# Reshaping a minibinder against a Bacillales thiol-disulfide oxidoreductase

The target is a thiol-disulfide oxidoreductase from Bacillales.

Target sequence: MKIRNPMPPLEGEEVILNEHKFERQIEGRLVLIYFWSISCKQCEGSLVKLNELKQIFRSKLNILTVHMPRAEKDKAMDPIKDKIENLAIPFPVFVDSELKISDAFQNQIVPAFYLFDQEGLLRFYKVGLMSTKQLEQKISRII

Starting binder: MSARVRRLLRLSRSSILNAAIGFGVDLDDDATEEELEAAIRKMLEKARKLGIPEEVVDLIFAQGEDYDPPDEQQQELNEIINSIIRAL

All structures and binding outcomes here are predictions from modeled complexes, not measurements.

## 1. Q74->R

With Q74->R in binder helix 5, predicted binding is much weaker. Glutamine lies against the target's F124 and K126. Arginine keeps those contacts but brings a positive charge close to K126, so repulsion is a likely cost. The hydrogen bond from binder E79 to target Y125 also disappears.

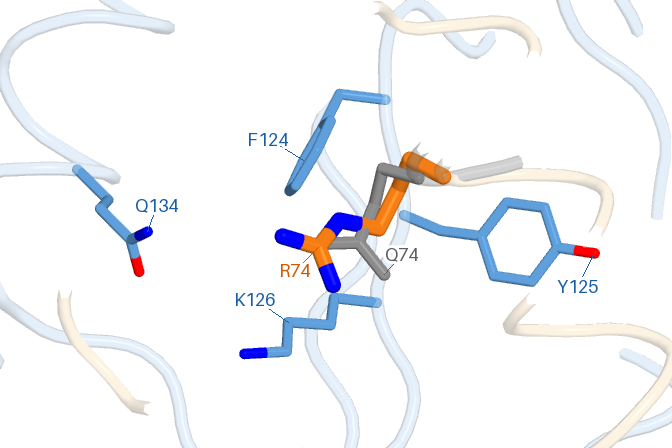
Q74->R near target F124, Y125 and K126, with the old side chain gray, the new one orange and target residues blue. The close-ups each come from a single predicted structure, whose polar contacts are dashed; the text counts only contacts that most of the models share.

## 2. N82->F

Further along helix 5, N82->F is predicted to boost binding. Asparagine only grazes the target, whereas the phenyl ring rests against its N107, Q108, I109 and V127, probably burying nonpolar surface that was left uncovered. This mutant becomes the parent.

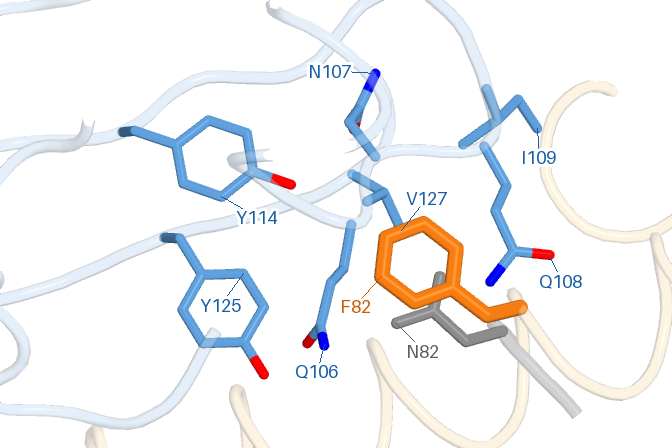
N82->F beside target N107, Q108, I109 and V127.

## 3. L27->F and G64->I

Pairing L27->F in a binder loop with G64->I in helix 4 sends computed binding sharply down. In the parent, their backbones hydrogen-bond to target Q42 and Q134, respectively. The mutant cannot be placed reliably on the target. Added bulk may obstruct these close approaches, but neither change can be singled out.

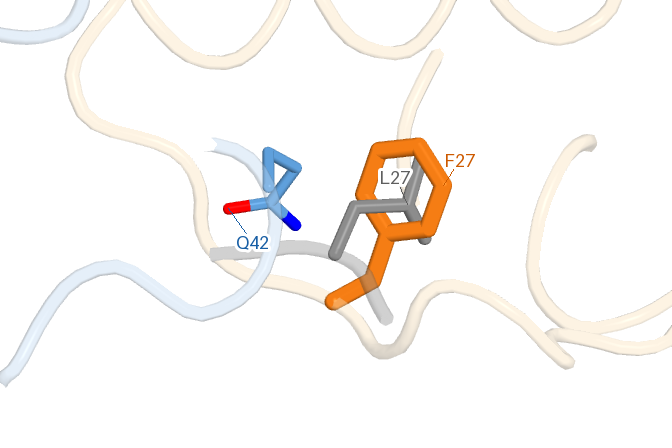
L27->F near target Q42, with the mutant overlaid on the parent's pose.

## 4. N18->H

N18->H, in helix 2, leaves predicted binding about the same. Asparagine touches target L129 and hydrogen-bonds to its backbone. Histidine does both and also reaches G128, so it seems a fair substitute. The parent keeps N18.

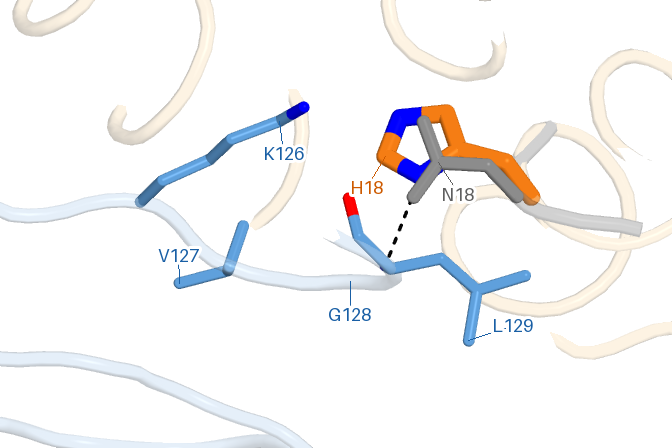
N18->H beside target G128 and L129.

## 5. N18->K and F82->M

Together, N18->K and F82->M are predicted to diminish binding. Lysine still touches target L129 but loses the hydrogen bond, while methionine retains only V127 of the ring's partners. Binder Q63 also loses its backbone hydrogen bond to target K126. Either change could be responsible, and neither is kept.

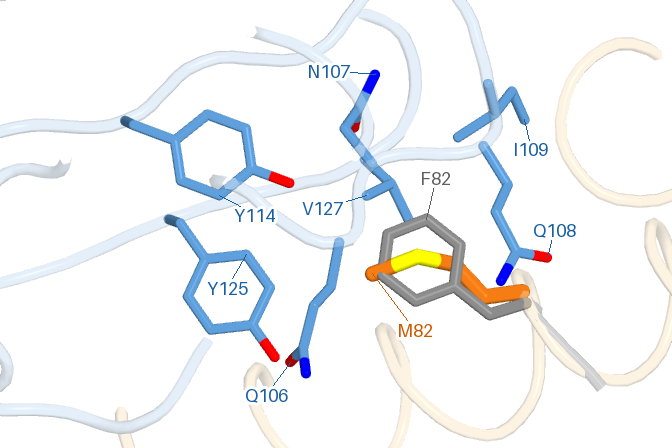
F82->M near target N107, Q108, I109 and V127.

## 6. F82->L

Computed binding holds roughly steady with F82->L. Like methionine, leucine contacts only target V127, and the bond from binder Q63 to target K126 is again lost. Covering V127 may therefore be much of what this position needs, which casts some suspicion on K18 in the previous mutant. F82 stays.

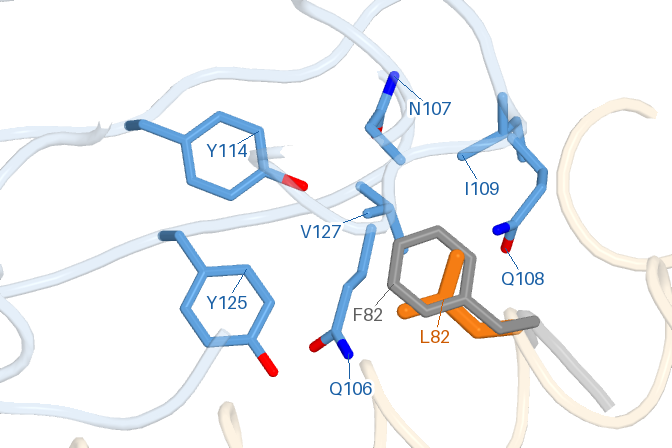
F82->L near target I109 and V127.

## 7. Q63->S and Q75->E

With Q63->S in helix 4 and Q75->E in helix 5, predicted binding is stronger. Serine gives up glutamine's packing against target K126 but preserves the backbone hydrogen bond. Glutamate still lies against target I3 and Y125 and adds a hydrogen bond to the I3 backbone, where a carboxylate makes a good acceptor. Binder Y67 loses its backbone bond to target Q134. The credit cannot be divided, and both changes enter the parent.

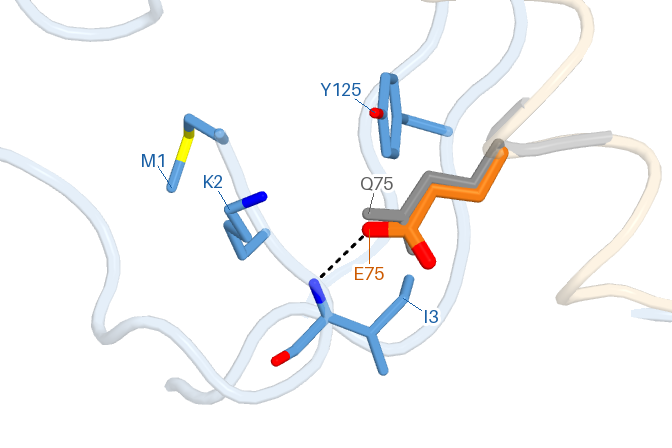
Q75->E beside target M1, K2, I3 and Y125.

## 8. S63->D and E79->R

Combining S63->D with E79->R, in helix 5, makes computed binding go down. Aspartate trades the backbone hydrogen bond to target K126 for a salt bridge. Arginine only brushes target Y125, to which glutamate was hydrogen-bonded. The new ion pair may not repay those lost bonds, though the changes cannot be judged separately. The parent stands.

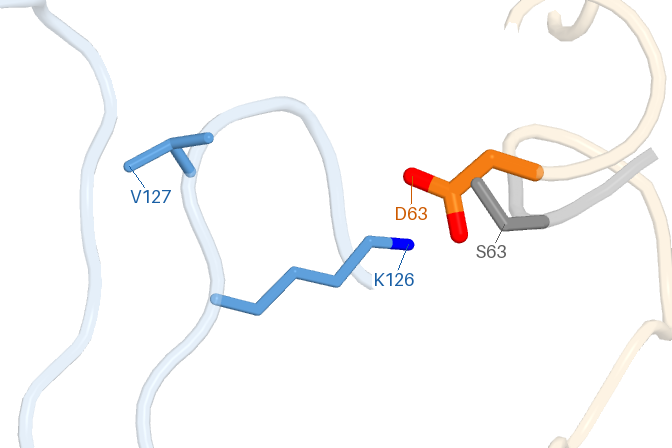
S63->D near target K126 and V127.

## 9. S14->Q

S14->Q, in helix 2, is predicted to diminish binding. Serine makes only glancing contact with target L129, while the longer glutamine hydrogen-bonds to K49. Binder E65 also gains a backbone bond to target Q134. These contacts do not explain the decline, and S14 is retained.

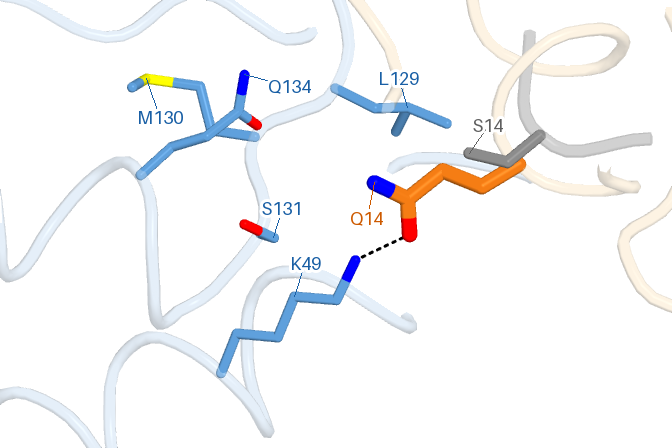
S14->Q near target K49 and L129.

## 10. Q74->D

For Q74->D, computed binding goes down steeply. Aspartate keeps target F124 and forms a salt bridge with K138, but no longer lies against K126. Elsewhere, binder D68 gains a salt bridge to target R141 and new hydrogen bonds appear, while binder F82 loses target N107. Since arginine also fares badly, this site seems to prefer a neutral side chain long enough to span F124 and K126. Q74 remains.

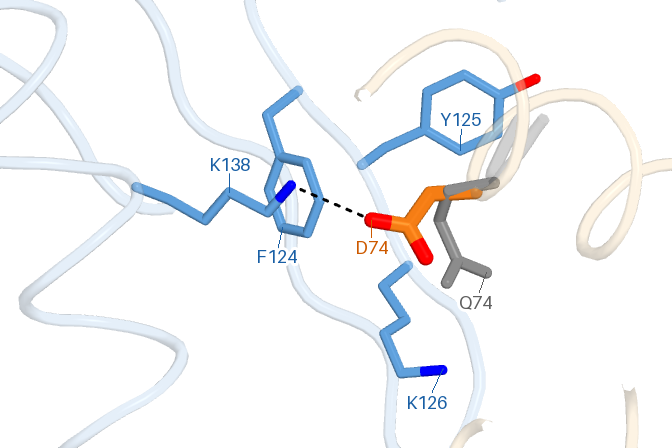
Q74->D among target F124, K126 and K138.

## 11. N18->M

Predicted binding is weaker with N18->M. Methionine touches target G128 but loses both the packing and the backbone hydrogen bond at L129. Its thioether is a poor substitute for a hydrogen-bonding amide, which probably accounts for the decline. The change is dropped.

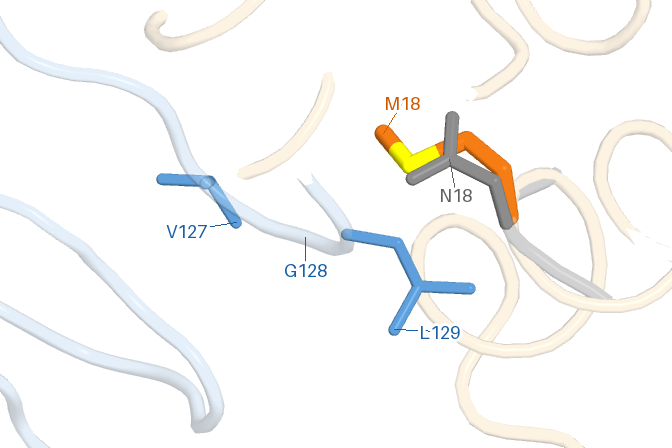
N18->M beside target G128 and L129.

## 12. N18->L

N18->L is predicted to diminish binding greatly. Leucine is close to asparagine in size and contacts target G128 and L129, but it cannot hydrogen-bond, so the L129 backbone may be left covered and unsatisfied. The backbone bond from binder L27 to target Q42 also goes, possibly adding to the cost. The parent is unchanged.

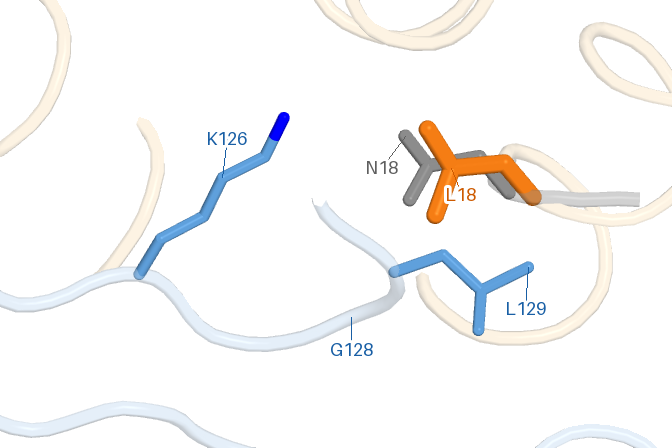
N18->L beside target G128 and L129.

## 13. F82->D

Computed binding goes down with F82->D. Aspartate loses the ring's contacts and merely skims target Y125. Binder N78 also loses its hydrogen bond to the target's V127 backbone, and binder E75 no longer rests on Y125. A short, charged group seems ill suited to a patch that accepts phenylalanine or leucine, and F82 is kept.

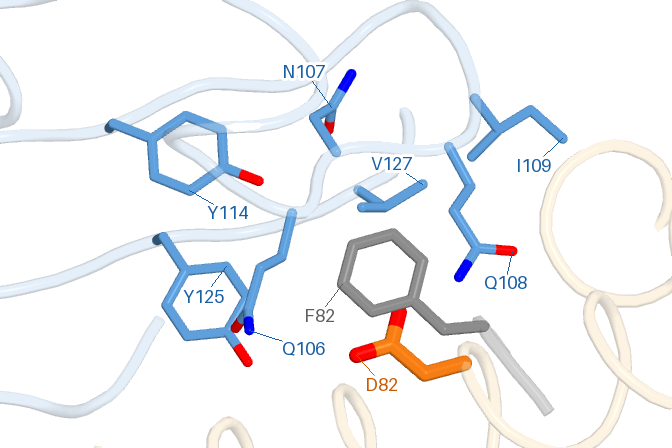
F82->D near target I109, Y125 and V127.

## 14. R86->Y

Near the end of helix 5, R86->Y gives weaker predicted binding. Arginine lies along target Q108, which tyrosine hardly reaches. The rigid ring presumably cannot follow this polar surface as the flexible chain does, and R86 stays.

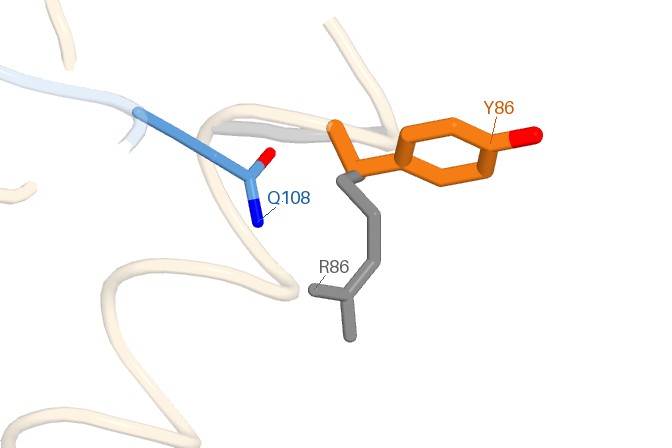
R86->Y beside target Q108.

## 15. N18->H

On the parent that now carries S63 and E75, N18->H is predicted to boost binding. Histidine again keeps the packing and backbone hydrogen bond at target L129 and adds G128. This time binder R86 also gains a hydrogen bond to target Q108. The same change was neutral earlier, so its benefit may depend on the background, although the local contacts do not show why. H18 joins the parent.

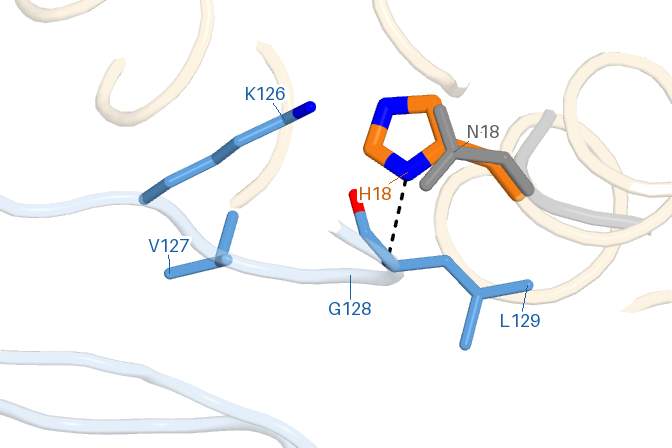
N18->H beside target V127, G128 and L129.

## 16. S63->E

With S63->E, predicted binding is weaker. Glutamate keeps the backbone hydrogen bond to target K126 and adds side-chain packing there, so the contacts offer no clear reason. Both mutants with an acid at 63 fare worse, although only this one isolates the position. S63 is retained.

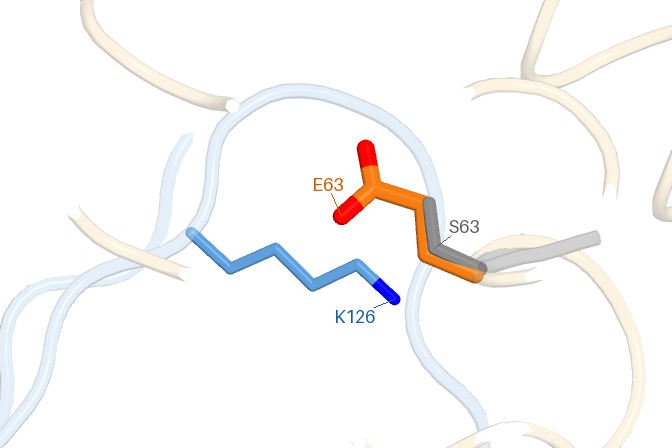
S63->E beside target K126.

## What the target wants from a binder

The best design is mutant 15, carrying N18->H, Q63->S, Q75->E and N82->F. Its predicted binding is much stronger than that of the starting binder, and its interface is modeled with confidence.

Final binder: MSARVRRLLRLSRSSILHAAIGFGVDLDDDATEEELEAAIRKMLEKARKLGIPEEVVDLIFASGEDYDPPDEQQEELNEIIFSIIRAL

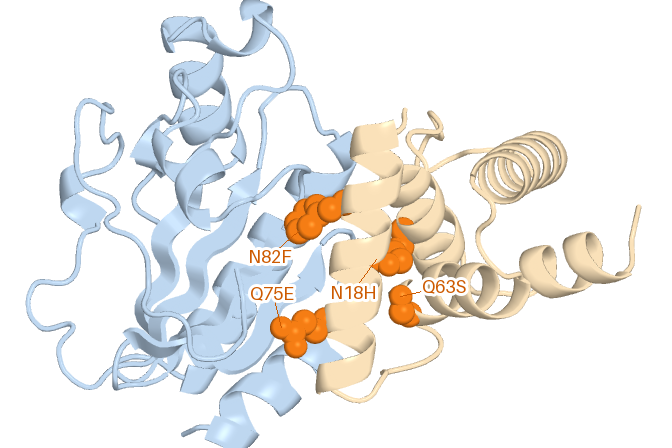
The final complex, with the target pale blue, the binder pale orange and side chains that differ from the start as orange spheres.

The predictions favor a binder whose helix 5 follows the target's F124 to V127 strand. Binder Q74 spans F124 and K126, E75 lies against Y125, N78 hydrogen-bonds to the strand's backbone, and E79 bonds to Y125. Beyond these, the nonpolar binder residues I81, F82 and I85 cover target V127 and I109, with leucine about as good as phenylalanine at 82. A long polar residue, R86, suits target Q108.

In helix 2, the models favor histidine or asparagine at 18, both able to bond to the target's L129 backbone. Around this core, binder I21 lies against target P111 and L129, the backbones of binder L27 and S63 bond to target Q42 and K126, and binder D68 and D71 pair with the basic patch at target K138 and R141. Several of these positions are never varied, so their roles rest on modeled contacts alone.

The predictions argue against either charge at binder position 74, nonpolar residues at 18, aspartate at 82, glutamate at 63, glutamine at 14, tyrosine at 86, and enlarging 27 and 64 together. An extra salt bridge or hydrogen bond does not by itself ensure stronger computed binding.